The site on ribonuclease VapC, from a TACK group archaeon, poses a mixed chemical problem. Its largely helical surface sets leucines and valines among lysine, arginines and glutamates, so a binder must cover hydrophobic side chains while accommodating charges of both signs. The structures and binding effects described here, however plausible, are computed and have not been measured.

Target sequence: MSELYLFDASAIINLLKRGSVRTLARGATINLVVYEALNAVWKEHALLGNIDGETARRLVEVLAEVFEAMDVRSIHGLEEKVFENAVKLRLTVYDSSYVTYAAENGLTLVSDDEKLLERVRDVVNVKRSVEVLRETVAR

Starting nanobody: QVQLQESGGGLVQPGGSLRLSCAASGTTGYIIFMGWYRQAPGKERELVASISLSGRIYYAESVEGRFTISRDNVKNTLYLQMNSLKPEDTAMYYCRDIVRGSWGQGTQVTVSS

This is the structural model for those sequences.
């Protein structure tokens, strides 16, 4: 099975909220997503008080399972290209990491960040998470 | 918009059993992570048990060995089998879709001494 998609954090979270785990299975992402996800849970608990500590710990365990099922990659070896794309496209290096990895590996970038998609559609194939959804009926 | 409806609460004697159900509707996909919470009078709502789509399970220490969480992924239904009930288990029990943040309305469990 070839891996066609690279998911950023926004796409992964939205697909999880829709219960579309098959879409994420065997999909690729970069390891930055782990830090982004952990930080989001930490903010929900420590700063916003929207979830209690036990719930936060259990949610982290579930996120770890999701990432274990995905192909989590590193930008090691792409540092210069990541920086150059960040400068050229006026992106943070964080956004550039997703874009650069997808472009260098012939993957379609899946993101729900509209500003990001507008800036990068000329350099990498892009889709929103809803465009890659799989049917969930009878699953 | 996920809608959650609990059922199965009631009045039971100490040592008795109840089975709670939580039916989910209004979703087009699986619910990734669900849990049962409870709130006793004068206390904060606490996580009692949770289960992920992959079957990863958590129990609070106070209920481990007495309660069993399970789910039916086809029906998007969550269950809590509560055995060896104690007066301390008296609470309103809530189902939650933890990822979406949705709550059910709750079902009362009362264990009379």
């Amino acid at each position: 099975m070839s891996e066609l998609y690279l998911f950023d954090a926004s796409a992964i979270i939205n697909l999880l909220k829709r219960g579309s785990v098959r879409t994420l299975a065997r999909g690729a992402t970069i390891n930055l997503v782990v830090y982004e996800a952990l930080n989001a849970v930490w903010k929900e608990h420590a700063l916003l008080g929207n979830i209690d500590g036990e719930t936060a710990r259990r949610l982290v365990e579930v996120l770890a399972e999701v990432f274990e099922a995905m192909d989590v990659r590193s930008i090691h070896g792409l540092e210069e290209k990541v920086f150059e794309n960040a400068v050229k496209l006026r992106l943070t290096v964080y956004d550039s990491s997703y874009v650069t990895y997808a472009a260098e590996n012939g993957l379609t970038l899946v993101s729900d960040d509209e500003k990001l998609l507008e800036r990068v559609r000329d350099v990498v194939n892009v889709k929103r998470s809803v465009e890659v959804l799989r049917e969930t009926v009878a699953r | 918009q996920v809608q959650l409806q609990e059922s199965g609460g009631g009045l039971v004697q100490p040592g008795g059993s109840l089975r709670l159900s939580c039916a989910a509707s209004g979703t087009t996909g699986y619910i990734i992570f669900m849990g049962w919470y409870r709130q006793a009078p004068g206390k904060e709502r606490e996580l009692v048990a949770s289960i992920s789509l992959s079957g990863r399970i958590y129990y609070a220490e106070s209920v481990e060995g007495r309660f069993t969480i399970s789910r039916d992924n086809v029906k998007n239904t969550l269950y809590l089998q509560m055995n060896s009930l104690k007066p301390e288990d008296t609470a309103m029990y809530y189902c939650r879709d933890i990822v979406r943040g949705s709550w059910g309305q709750g079902t009362q469990v009362t264990v009379s001494s």

Numbering runs sequentially along each chain, without an antibody scheme. Each candidate is compared with the template, the best design up to that point.

## Positions 32 and 100

In I32L/R100K, the binder's Ile32 (CDR1) starts against target Leu16, Gly19 and Val21, while its Arg100 (CDR3) lies along target Lys17 and hydrogen-bonds to that backbone. Predicted affinity falls sharply, and the candidate cannot be placed reliably. Altered branching or the lost guanidinium could be responsible.

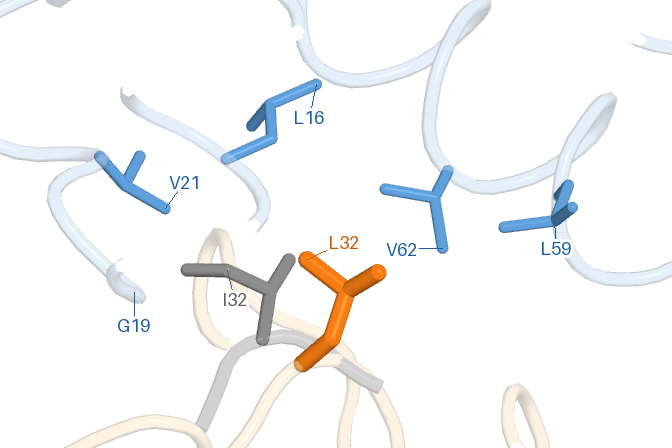
I32L beside target Leu16, Gly19 and Val21, with the old side chain gray, the new one orange and target residues blue. These views use one predicted model apiece and draw its polar contacts as dashes; the discussion ignores those that don't recur across predictions.

## Position 28

T28D replaces a CDR1 threonine that only grazes target Thr136. Predicted affinity rises, making this the template. Asp28 forms a salt bridge with target Arg18, which probably explains the gain.

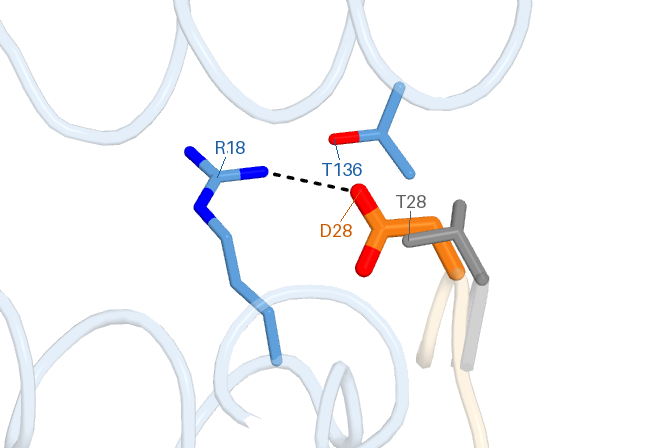
T28D with target Arg18 and Thr136.

## Position 96

The binder's Arg96, in CDR3, hydrogen-bonds to the backbone of target Asn50. With R96F, predicted affinity falls steeply and no dependable pose emerges. A phenyl ring cannot donate that bond, which may be the cause.

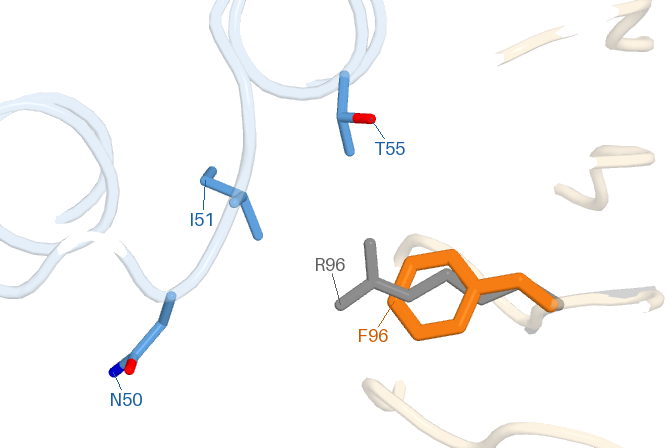
R96F near target Asn50, Ile51 and Thr55.

## Positions 33 and 96

F33Y/R96K changes the same arginine along with CDR1's Phe33, which rests on target Arg58, Leu59 and Val62. The fall in predicted affinity is large, and the binding mode becomes uncertain. A buried hydroxyl or lysine's shorter reach might each be costly.

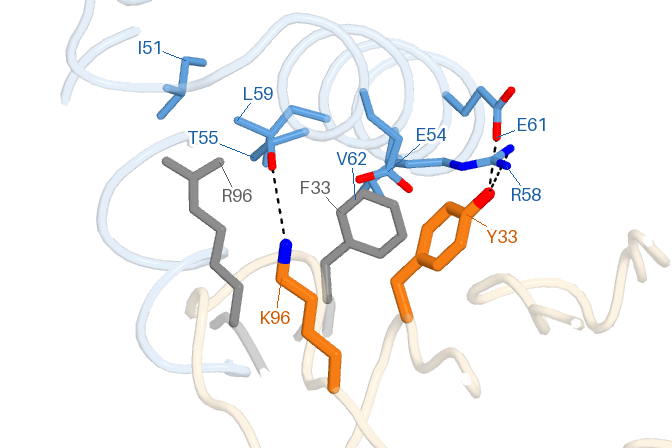
F33Y/R96K near target Ile51, Arg58, Leu59 and Val62.

## Position 50

S50R enlarges a CDR2 serine that just brushes target Arg58. Predicted affinity falls a long way, with no credible complex. The arginine probably crowds the interface and brings like charges together.

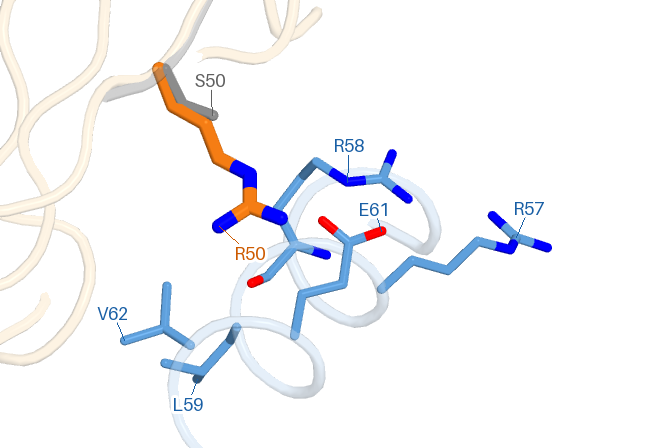
S50R laid onto the earlier design's pose, near target Arg57, Arg58 and Glu61.

## Positions 54 and 56

Both CDR2 residues changed in S54N/R56H engage target Glu65, Ser54 by a hydrogen bond and Arg56 by a salt bridge. This candidate suffers a steep fall in predicted affinity and lacks a trustworthy pose. A mostly neutral histidine is a poor stand-in for arginine, though the asparagine may contribute too.

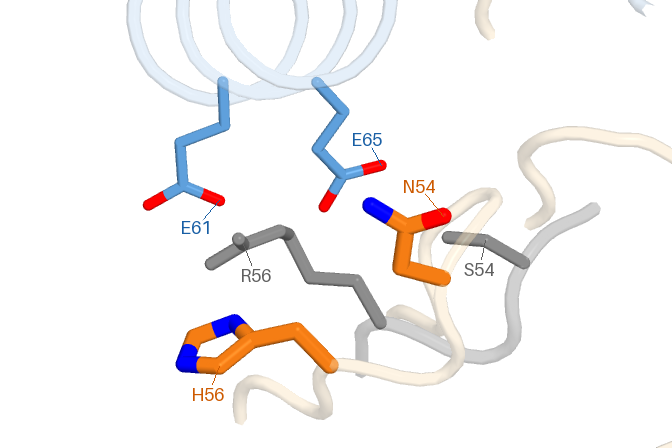
S54N/R56H beside target Glu61 and Glu65.

## Position 28 again

D28Y puts an aromatic ring in place of the aspartate paired with target Arg18. Predicted affinity falls sharply, and the placement becomes unreliable. Because threonine was tolerated without a salt bridge, tyrosine's bulk probably matters as well as the lost charge.

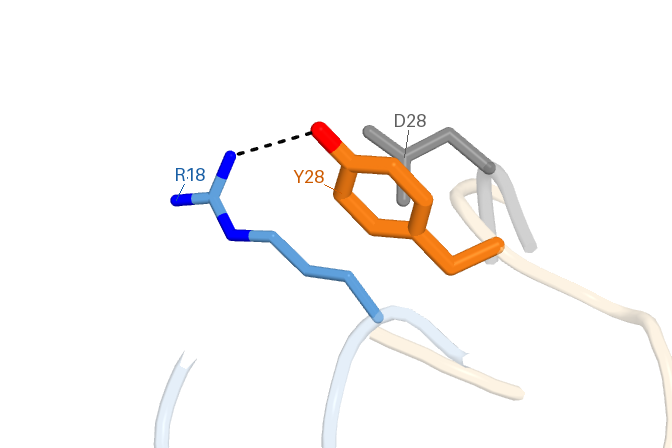
D28Y with target Arg18.

## Position 58

The binder's Tyr58, in CDR2, hydrogen-bonds to target Glu54 and lies against both it and target Arg58. Y58R brings a large fall in predicted affinity and no convincing pose. Arginine could in principle pair with the glutamate, but losing the ring and approaching another arginine presumably cost more.

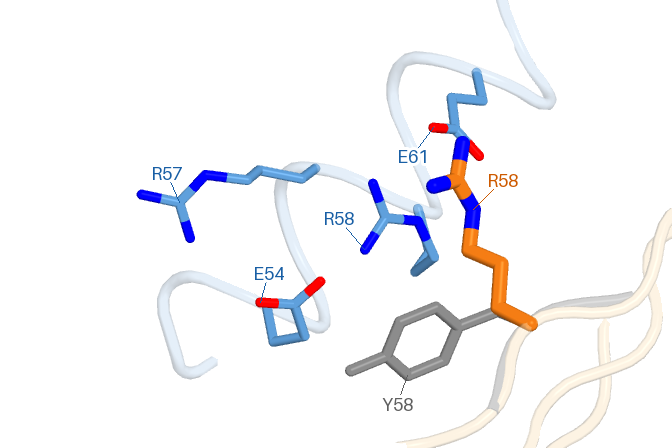
Y58R laid onto the earlier design's pose, near target Glu54, Arg57 and Arg58.

## Positions 30 and 52

Y30D/S52A changes two lightly engaged residues: CDR1's Tyr30 skims target Arg18 and Gly19, and CDR2's Ser52 skims target Val62 and Glu65. Predicted affinity rises, and both substitutions enter the template. Asp30 settles against Gly19 with a backbone-to-backbone hydrogen bond, Ala52 remains marginal, and the binder's Ile32 loses contact with target Leu16. A closer CDR1 approach may explain the gain, but neither substitution is tested alone.

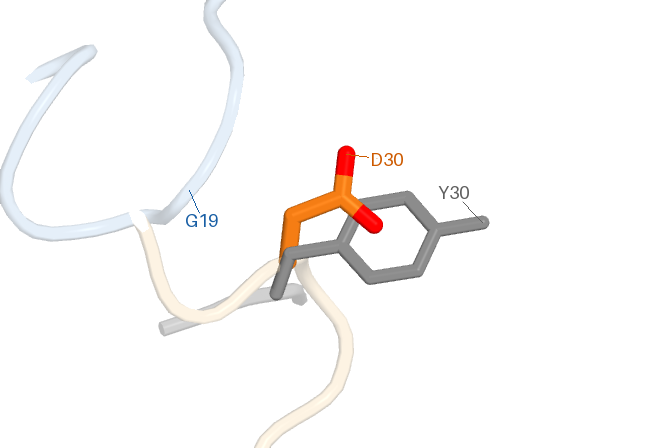
Y30D with target Gly19.

## Position 33

F33L trades the ring covering target Arg58, Leu59 and Val62 for a smaller aliphatic group. Predicted affinity rises, so leucine is carried forward. It keeps Arg58 and Val62, while binder Ile98 takes over Leu59, binder Leu47 reaches Arg58, and Ile32 regains Leu16. The smaller side chain seems to let its neighbours seat better, outweighing the loss of the salt bridge between binder Arg56 and target Glu65.

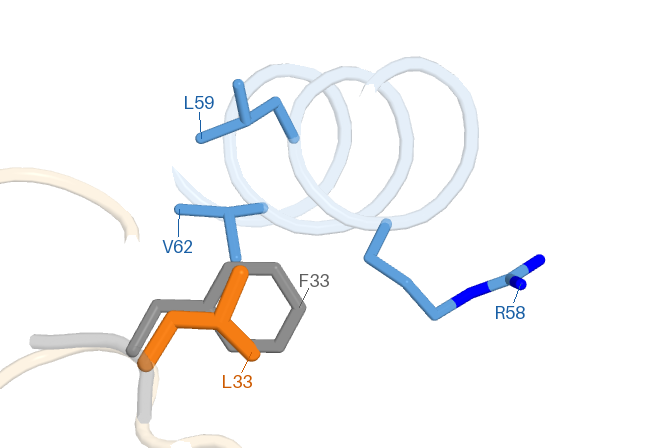
F33L against target Arg58, Leu59 and Val62.

## Position 53

L53I alters a CDR2 leucine that has no persistent target contact in this template. Predicted affinity is essentially unchanged, and leucine stays. Isoleucine makes no lasting contact either, so its shape probably matters little.

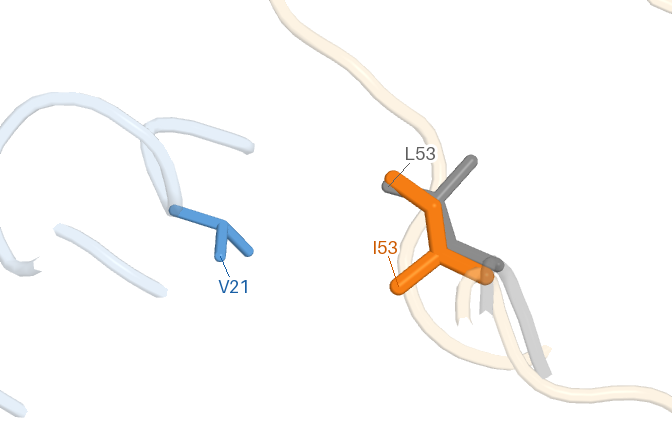
L53I near target Val21.

## Position 98

I98G removes the CDR3 side chain resting on target Leu59. Predicted affinity falls. Glycine scarcely reaches Leu59, and binder Asp30 no longer nestles against target Gly19, suggesting that lost hydrophobic bulk also loosens the fit elsewhere.

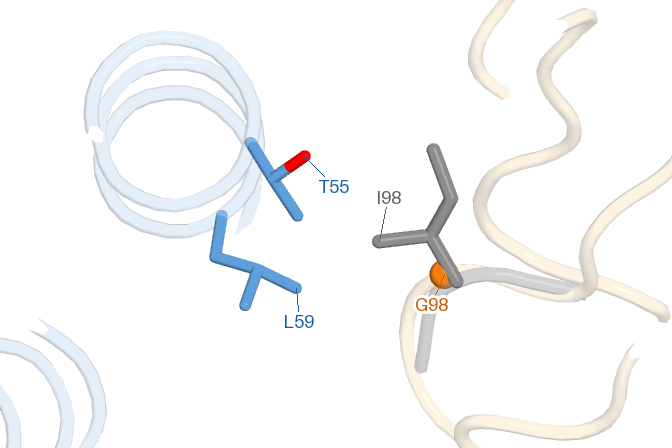
I98G near target Thr55 and Leu59.

## Positions 98 and 100

I98S/R100Y replaces that isoleucine together with Arg100, which now hydrogen-bonds to the backbones of target Lys17 and Arg18. Here predicted affinity falls heavily, leaving the pose unresolved. Serine offers Leu59 little hydrophobic surface and tyrosine cannot mimic a guanidinium, so both may contribute.

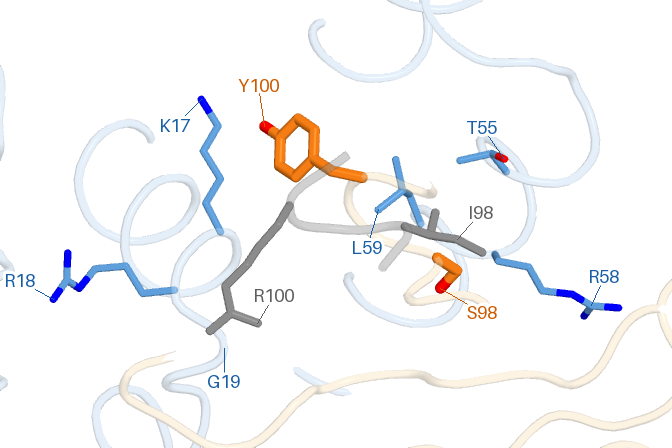
I98S/R100Y near target Lys17, Arg18 and Leu59.

## Position 33 again

L33K introduces a charge where leucine meets target Arg58 and Val62. The result is a steep fall in predicted affinity, without a reliable complex. Burying an amine between a valine and an arginine is probably expensive.

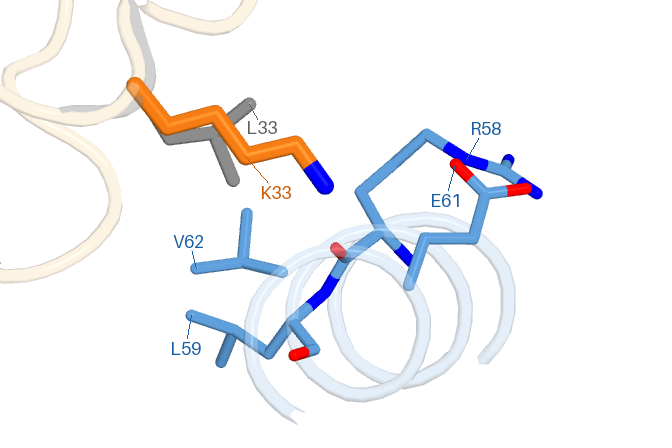
L33K laid onto the earlier design's pose, near target Arg58, Leu59 and Val62.

## Positions 54 and 98

S54Q/I98H lengthens the serine bonded to target Glu65 and puts a polar ring in place of the isoleucine on target Leu59. Predicted affinity falls sharply, and no pose can be trusted. Glutamine may overshoot its partner or histidine may fit poorly, but the pair cannot tell us which.

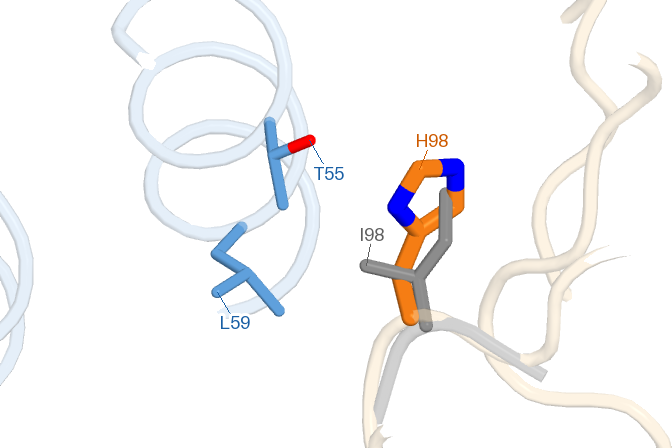
I98H near target Thr55 and Leu59.

## Position 30

D30E adds a methylene to the residue whose backbone bonds to target Gly19. Predicted affinity holds about level, and the template keeps aspartate. Glu30 preserves the Gly19 contacts and adds a salt bridge to target Arg22, perhaps too exposed to be worth much.

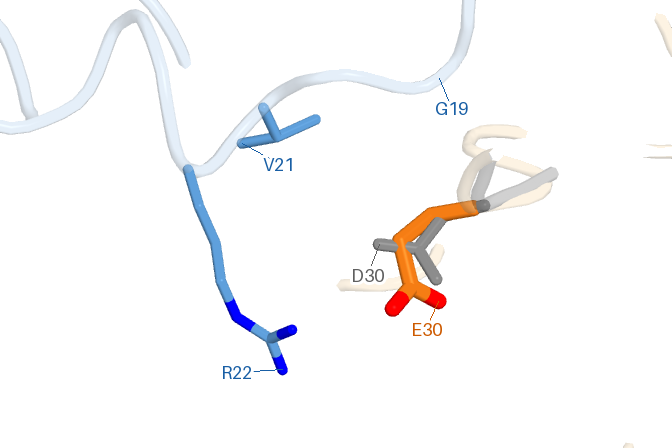
D30E with target Gly19, Val21 and Arg22.

## Position 98 again

I98M offers a flexible, unbranched side chain where isoleucine meets target Leu59. There is no appreciable change in predicted affinity, so isoleucine remains. Met98 lies against target Thr55 and Arg58 instead, apparently exchanging one nonpolar contact for others of similar value.

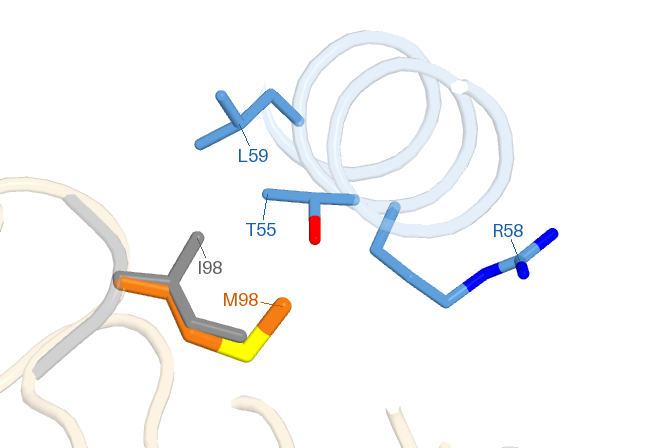
I98M among target Thr55, Arg58 and Leu59.

## The resulting design

The best design carries T28D/Y30D/F33L/S52A. Its predicted affinity is far above that of the start, and its interface is modelled with confidence.

Final sequence: QVQLQESGGGLVQPGGSLRLSCAASGTDGDIILMGWYRQAPGKERELVASIALSGRIYYAESVEGRFTISRDNVKNTLYLQMNSLKPEDTAMYYCRDIVRGSWGQGTQVTVSS

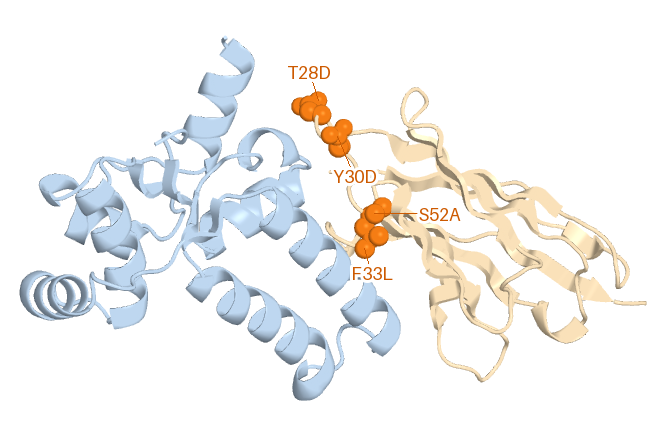
The whole final complex, with the target pale blue, the binder pale orange and side chains that differ from the start as orange spheres.

## What this target wants

The predictions favor aliphatic side chains over the hydrophobic patch. Binder Ile32 covers target Leu16, Gly19, Val21 and Val62, with Val99 also meeting Leu16. Position 33 does better with leucine than phenylalanine, and position 98 benefits from nonpolar bulk, whether isoleucine or methionine.

Around that core, they favor acidic residues in CDR1. Binder Asp30 or Glu30 bonds through its backbone to target Gly19, and Asp28 helps when introduced, although its salt bridge to target Arg18 is not among the final contacts. Binder Tyr58 and framework Tyr37 hydrogen-bond to target Glu54 and Thr55, respectively, and Arg96 appears worth keeping. So do binder Ser54 (to Glu65), Arg56 (now to Glu61) and Arg100 (to the Lys17 and Arg18 backbones), though these three were changed only in pairs of substitutions.

The predictions argue against positive charge at binder positions 33, 50 and 58, all near target Arg58, against the aromatic rings tried at 28 and 96, and against stripping the side chain from 98.